Designing a nanobody against a BrnT family toxin

How does a binder hold a surface where oily rings lie beside charged and polar groups? Our target, a bacterial BrnT family toxin, poses that problem: covering its nonpolar side chains is favorable, but polar groups stripped of water need new partners.

The target sequence is: MATWDEAKRRRNIKDHGLDFAGCEAIWDNFTITREDIRHAYGEKRLVTFGILEGDAVVMVHTERRAGPHIISLRKAEKHEARYYFKVAKDYFK

The starting nanobody is: QLQLVESGGGLVQAGGSMRLSCAASRNITNYVMGWHRQAPGKQRELVAKIWVQVIIYADSVKGRFTISRDNTKNTVYLQMNSLKVEDTAVYYCAAFRISTKSEYWGQGTQVTVSS

A model of the two together, with the target as the first chain:
């Protein structure tokens, strides 16, 4: 079950036009998850590439006992979408 | 449960065209949708599959067959052009759900290509 900070959810809607509510659907499809080594860490941050409603998206989250804790969610940039679909194509072969 | 119903099969002359449809009983957006075929005495083989914008064809049909889908109608299509006798088979619509690894299959539709 995904969790989030409500203030960050509202900011994410304002900044990116995407709501954390419903984001668990990302795991209904192919995902690529990697560790985000760019940030100072109390908790390990993960970056997940996936699909929401037909769009490639990038989610930053942490792992918690109850499930993923969502930090940000945005549409993939063009080069990120190309990467995602290239990897997905090899996976589905 | 996801139900799949194929239509559009039949008899066609070599060099001809035919379009198959696969109607799904519910939304297919989150599924890998595909067409497979089985000729007599052969194993079922992939013809084409589609997931989001990723499309994969068997080498034997590239340039001749086109898979597409209309998510608003929960329908997948296979446009078959330049048909050959070798394309004669029962064609099956298939759906695969990545999260559960569940597979769903239609009953199949016969395509017969006559010379």
């Amino acid at each position: 079950m995904a969790t989030w900070d409500e203030a960050k959810r509202r900011r994410n809607i304002k900044d990116h036009g995407l709501d954390f509510a419903g984001c668990e659907a990302i795991w209904d499809n192919f995902t690529i998850t990697r560790e985000d080594i760019r940030h100072a860490y109390g908790e390990k941050r993960l970056v997940t590439f996936g699909i929401l409603e037909g769009d490639a998206v990038v989610m930053v989250h942490t792992e918690r006992r109850a499930g993923p804790h969502i930090i940000s969610l945005r549409k993939a940039e063009k080069h990120e979408a190309r990467y995602y679909f290239k990897v997905a194509k090899d996976y589905f072969k | 449960q996801l139900q799949l119903v194929e239509s559009g099969g039949g008899l066609v002359q070599a060099g001809g065209s035919m379009r198959l449809s696969c109607a799904a009983s519910r939304n297919i957006t989150n599924y890998v949708m595909g067409w497979h075929r089985q000729a007599p005495g052969k194993q079922r083989e992939l013809v084409a599959k589609i997931w989001v914008q990723v499309i994969i064809y068997a080498d034997s049909v590239k340039g001749r067959f086109t898979i597409s889908r209309d998510n608003t109608k929960n329908t997948v299509y296979l446009q078959m052009n330049s048909l050959k006798v070798e394309d004669t088979a029962v064609y099956y619509c298939a759906a695969f759900r990545i999260s559960t690894k569940s597979e769903y299959w239609g009953q199949g539709t016969q395509v017969t290509v006559s010379s």

Every structure and every shift in binding here is a computed prediction, with no measurement behind it. Numbering runs sequentially along each chain rather than by an antibody scheme.

At the start, the nanobody's CDR2 lies against the target helix bearing Tyr84, Phe85, Ala88, Lys89 and Phe92, while CDR1 and CDR3 meet the target around Asp28, Asn29 and Phe92. Each design is made from the running best and compared with it.

We begin with Ile56→Gln, which ranks far worse than the start. In CDR2, the isoleucine rests against the target's Lys89, Phe92 and Lys93. With glutamine, the nanobody cannot be placed reliably, perhaps because a polar amide poorly suits a ring and the hydrocarbon stems of lysines.

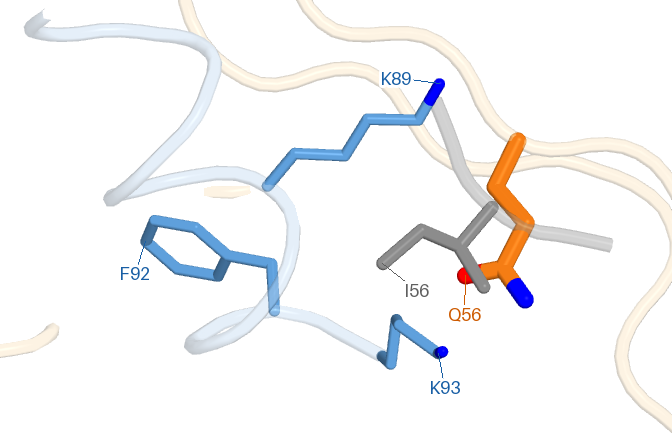
Ile56→Gln, with the old side chain in gray, the new in orange, and the target's Lys89, Phe92 and Lys93 in blue. In every panel, a dashed line is a polar contact in that particular model; the text counts only contacts that most of the models share.

In CDR3, Arg97→Thr + Ile98→Arg also ranks far worse. Arg97 forms a salt bridge with target Asp28, and Ile98 lies against target Asn29 and Phe92. The edits remove that charge pair and put a charge at a nonpolar contact, but with no dependable complex we cannot tell which matters more.

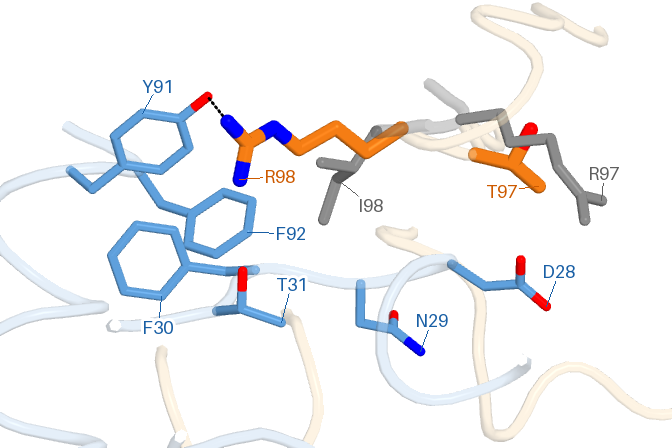
Arg97→Thr + Ile98→Arg, near target residues including Asp28, Asn29 and Phe92.

Lys49→Val + Ile55→Gln, both in CDR2, gives a far worse ranking. Lys49 leans on target Phe92 and hydrogen-bonds to its backbone, whereas Ile55 only grazes target Lys89. The new binding geometry is uncertain. Valine's side chain cannot make that bond, a plausible cause, though this design does not separate the edits.

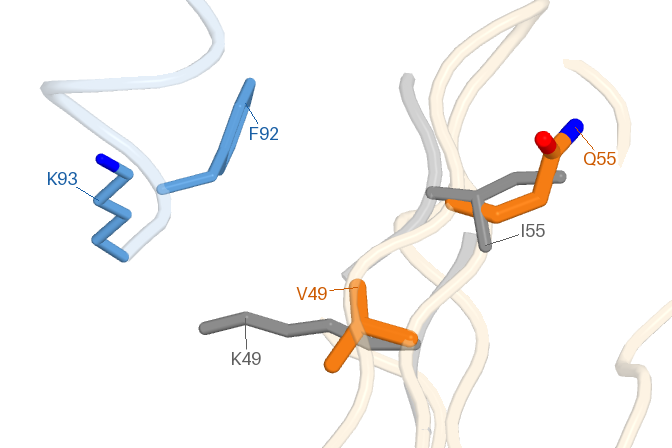
Lys49→Val + Ile55→Gln, laid onto the earlier design's pose beside target Phe92 and Lys93.

Ser99→Lys ranks better and becomes the running best. The serine, in CDR3, already touches target Asp28. Lysine keeps that contact and adds a salt bridge, so the gain probably comes from bringing a positive amine to the negative carboxylate.

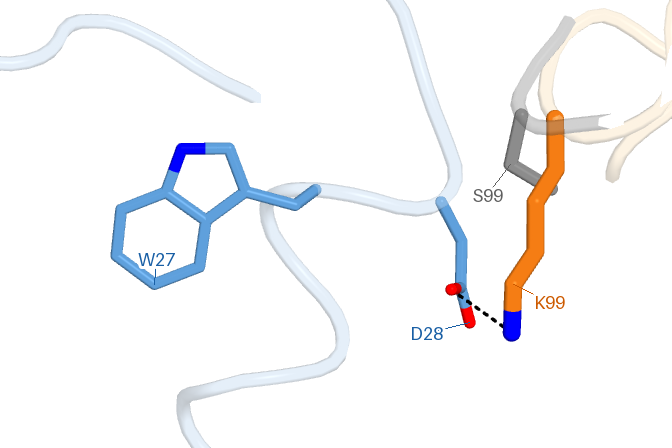
Ser99→Lys beside the target's Trp27 and Asp28.

With Lys49→Ser, the design ranks far worse. Lysine's hydrogen bond to the backbone of target Phe92 gives way to a complex too uncertain to read. Serine can donate a hydrogen bond, but like valine it is short, which suggests that reach matters here.

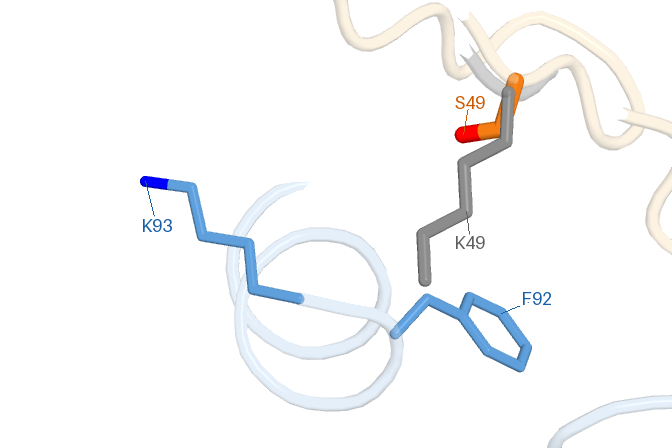
Lys49→Ser with target Phe92 and Lys93.

Trp51→Phe ranks worse. This CDR2 tryptophan hydrogen-bonds to target Asn29 and nestles among the target's Asn29, Phe30, Ile51, Tyr84, Phe85, Ala88 and Phe92. Phenylalanine keeps only the packing against Asn29, Phe30 and Phe92. A smaller ring with no polar group seems to leave this pocket partly unsatisfied.

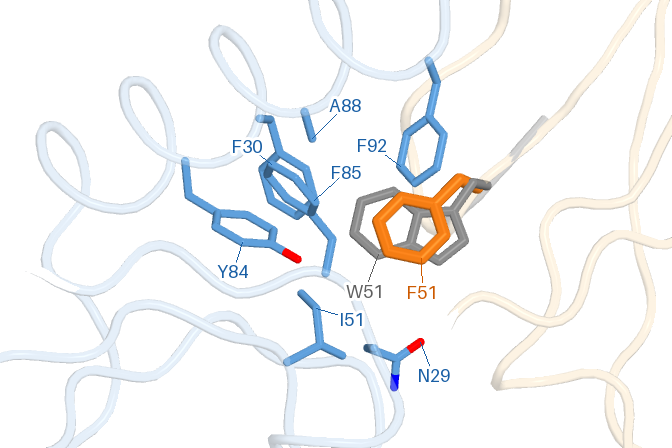
Trp51→Phe among target residues including Asn29, Phe30, Tyr84 and Phe92.

Over in CDR1, Asn30→Ser leaves the ranking about the same. Asparagine hydrogen-bonds to target Asn29, which serine scarcely reaches. That bond apparently adds little, perhaps because water serves equally well as a partner. The running best keeps Asn30.

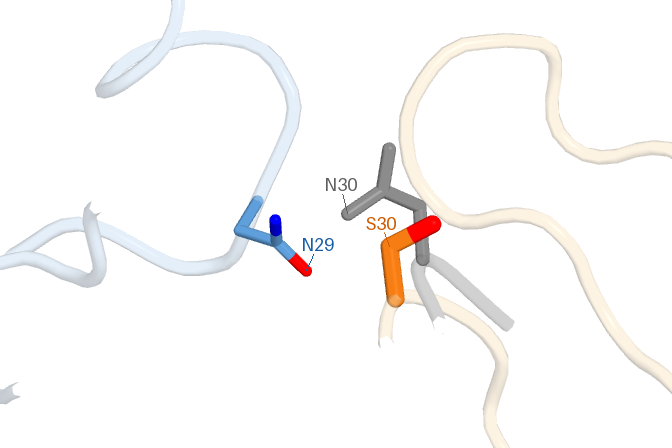
Asn30→Ser next to the target's Asn29.

Ile55→Phe + Glu103→Thr ranks better, and both edits are carried forward. Position 55 merely brushes target Lys89 before and after, and position 103, in CDR3, has no lasting target contact either way. The pair adds a ring and removes a negative charge, but the contacts do not explain the gain, and neither edit can be credited alone.

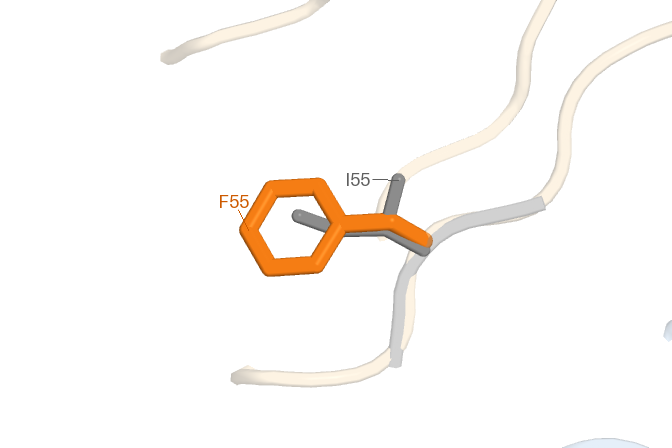
Ile55→Phe, with no target residue near enough to draw.

For Arg97→Gln, the ranking is essentially unchanged. Although Arg97 pairs with target Asp28 in the starting design, it has no persistent contact in the running best, and neither does glutamine. Possibly the nanobody's Lys99 has taken over that role. Arg97 stays.

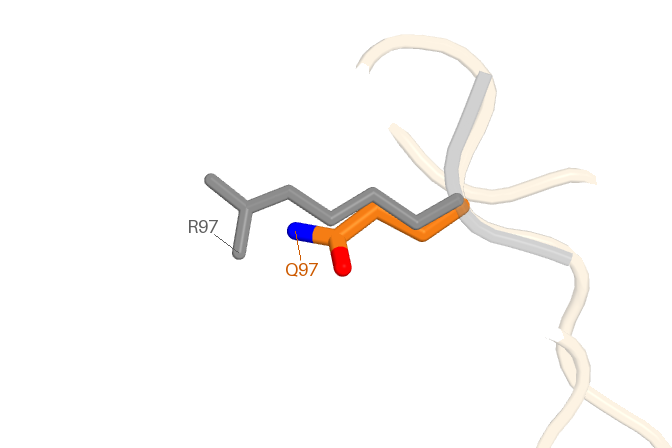
Arg97→Gln, with no target residue within drawing range.

Ile56→Val + Lys99→Val comes out far worse. One edit shortens the side chain lying on target Lys89, Phe92 and Lys93, and the other removes the charge facing target Asp28. No trustworthy arrangement emerges, and either loss, or both, could be responsible.

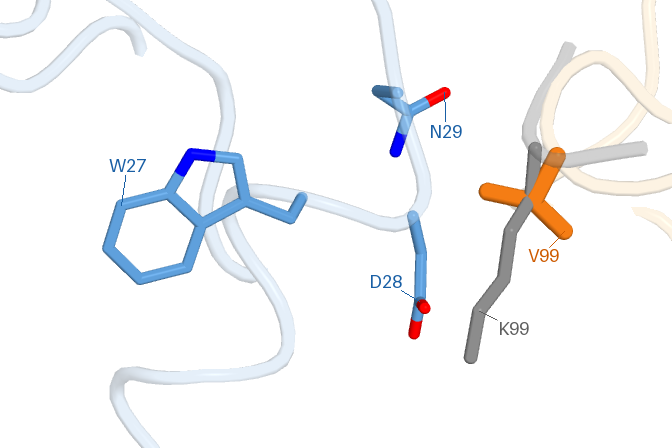
Lys99→Val beside target Trp27, Asp28 and Asn29.

Lys49→Ile + Gln53→Trp likewise ranks far worse. Isoleucine cannot replace lysine's hydrogen bond to the backbone of target Phe92, and tryptophan adds bulk where Gln53, in CDR2, meets target Phe85. The nanobody's placement is unresolved. Since replacing Lys49 alone can cost this much, we learn little about the tryptophan.

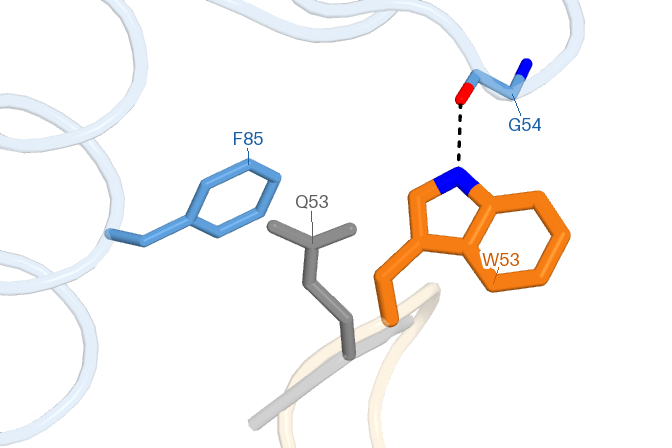
Gln53→Trp with the target's Gly54 and Phe85.

The design with Trp51→Leu ranks far worse. Of tryptophan's partners on the target, leucine retains only Phe92, and the hydrogen bond to Asn29 is gone. The nanobody's Phe96 now touches target Phe92 without making up the loss. Being hydrophobic appears insufficient for this pocket.

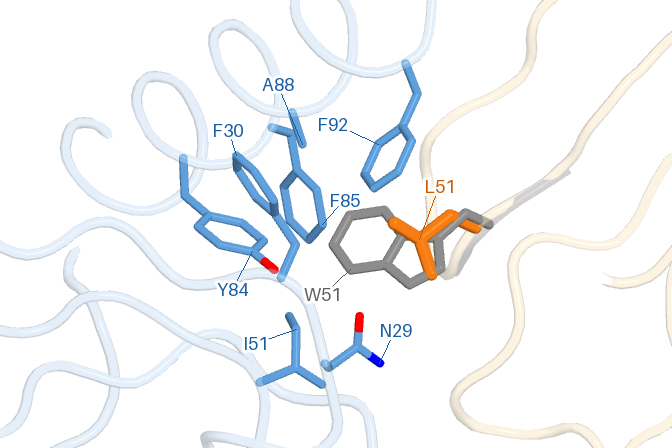
Trp51→Leu amid target residues including Asn29, Phe30, Tyr84 and Phe92.

Gln53→Trp + Lys99→Asn ranks far worse too. A bulky ring replaces the glutamine against target Phe85, and a neutral amide replaces the lysine paired with target Asp28. The modelled complex is unreliable. Losing the salt bridge probably hurts, but tryptophan may contribute as well.

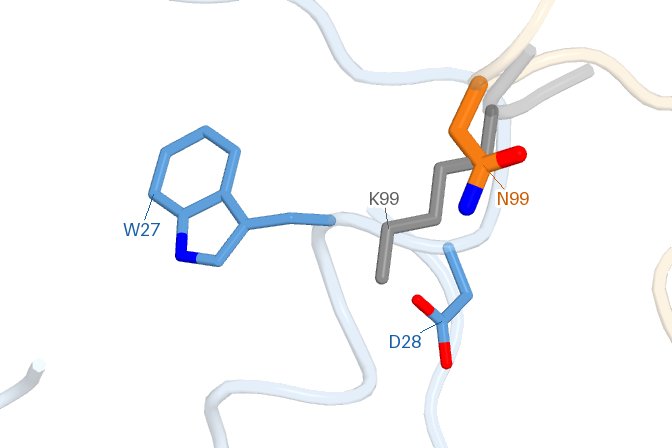
Lys99→Asn near target Trp27 and Asp28.

Trp51→Tyr ranks better, giving a new running best. Tyrosine gives up the contacts with target Asn29 and Phe85 but still sits against Phe30, Tyr84, Ala88 and Phe92. It also hydrogen-bonds to target Tyr84 and the backbone of target Phe30, while the nanobody's Phe96 settles against target Phe92. Since phenylalanine ranks worse than tryptophan and leucine far worse, the likely lesson is that this pocket favors an aromatic ring bearing a well-placed polar group.

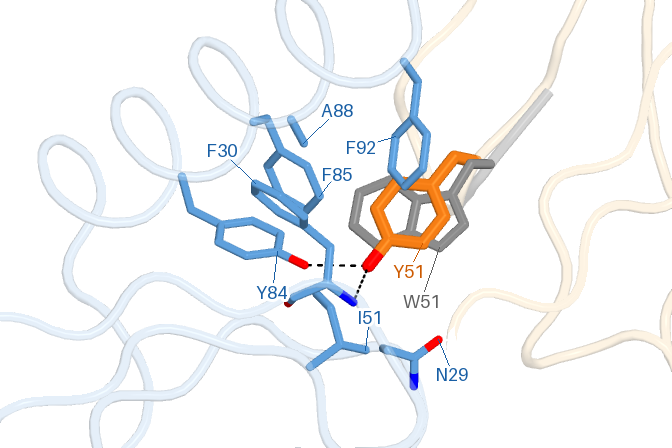
Trp51→Tyr among target residues including Phe30, Tyr84, Ala88 and Phe92.

With Ile98→Ala, the ranking is worse. The isoleucine covers parts of target Asn29 and Phe92, whereas alanine's methyl group only skims Phe92. The cost probably reflects that lost packing.

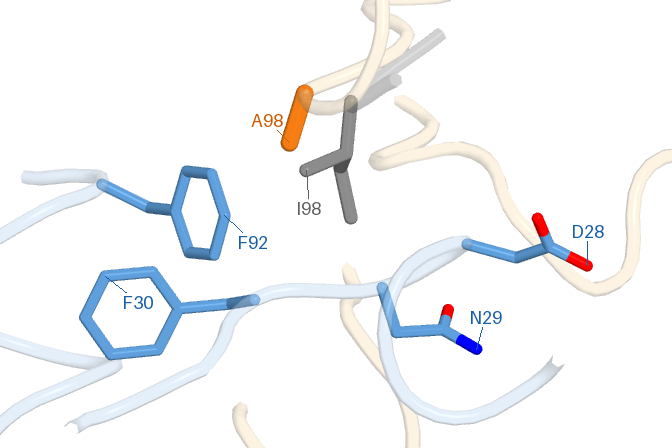
Ile98→Ala with target Asp28, Asn29, Phe30 and Phe92.

Phe96→Val ranks about level with the running best and is not kept. This CDR3 position loses its contact with target Phe92, while the nanobody's Lys101 gains a hydrogen bond to target Tyr91. Either the ring contributes little or the new bond offsets its loss.

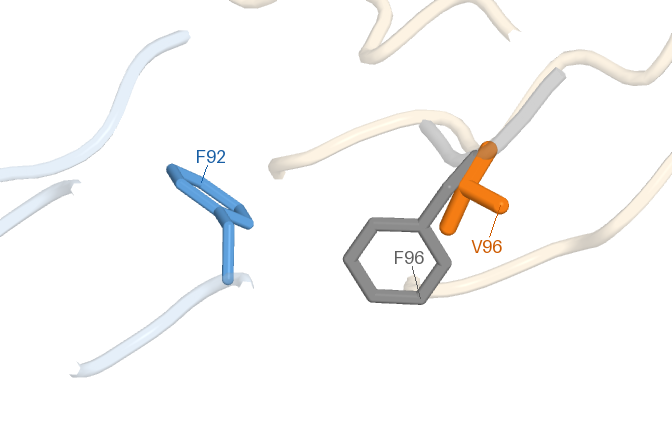
Phe96→Val beside the target's Phe92.

The best design overall carries Trp51→Tyr + Ile55→Phe + Ser99→Lys + Glu103→Thr. It ranks far better than the start, and its interface is predicted with confidence.

Its sequence is: QLQLVESGGGLVQAGGSMRLSCAASRNITNYVMGWHRQAPGKQRELVAKIYVQVFIYADSVKGRFTISRDNTKNTVYLQMNSLKVEDTAVYYCAAFRIKTKSTYWGQGTQVTVSS

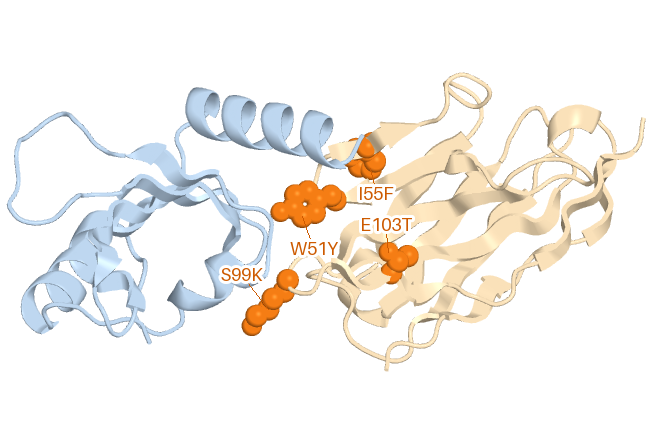
The whole final complex, with the target pale blue, the nanobody pale orange, and side chains that differ from the start as orange spheres.

So what does this target want from a binder? The predictions favor surrounding its Phe92 with the nanobody's Val32, Tyr51, Ile56 and Ile98, while Val52, Gln53 and Val54 cover target Phe85. At binder position 51 they favor a ring that can hydrogen-bond, with tyrosine the best of those tried, and at 56 and 98 a sizeable nonpolar side chain. Around this core they favor lysine at 49, reaching the backbone of target Phe92, and at 99, pairing with target Asp28. The nanobody's Phe55 and Thr103 are favored as a pair for unclear reasons, and positions 30, 96 and 97 tolerate the replacements tried.

For predicted binding, the things to avoid are a shorter, uncharged side chain at 49, losing the ring or its polar group at 51, a polar amide at 56, trimming 98, and giving up the positive charge at 99.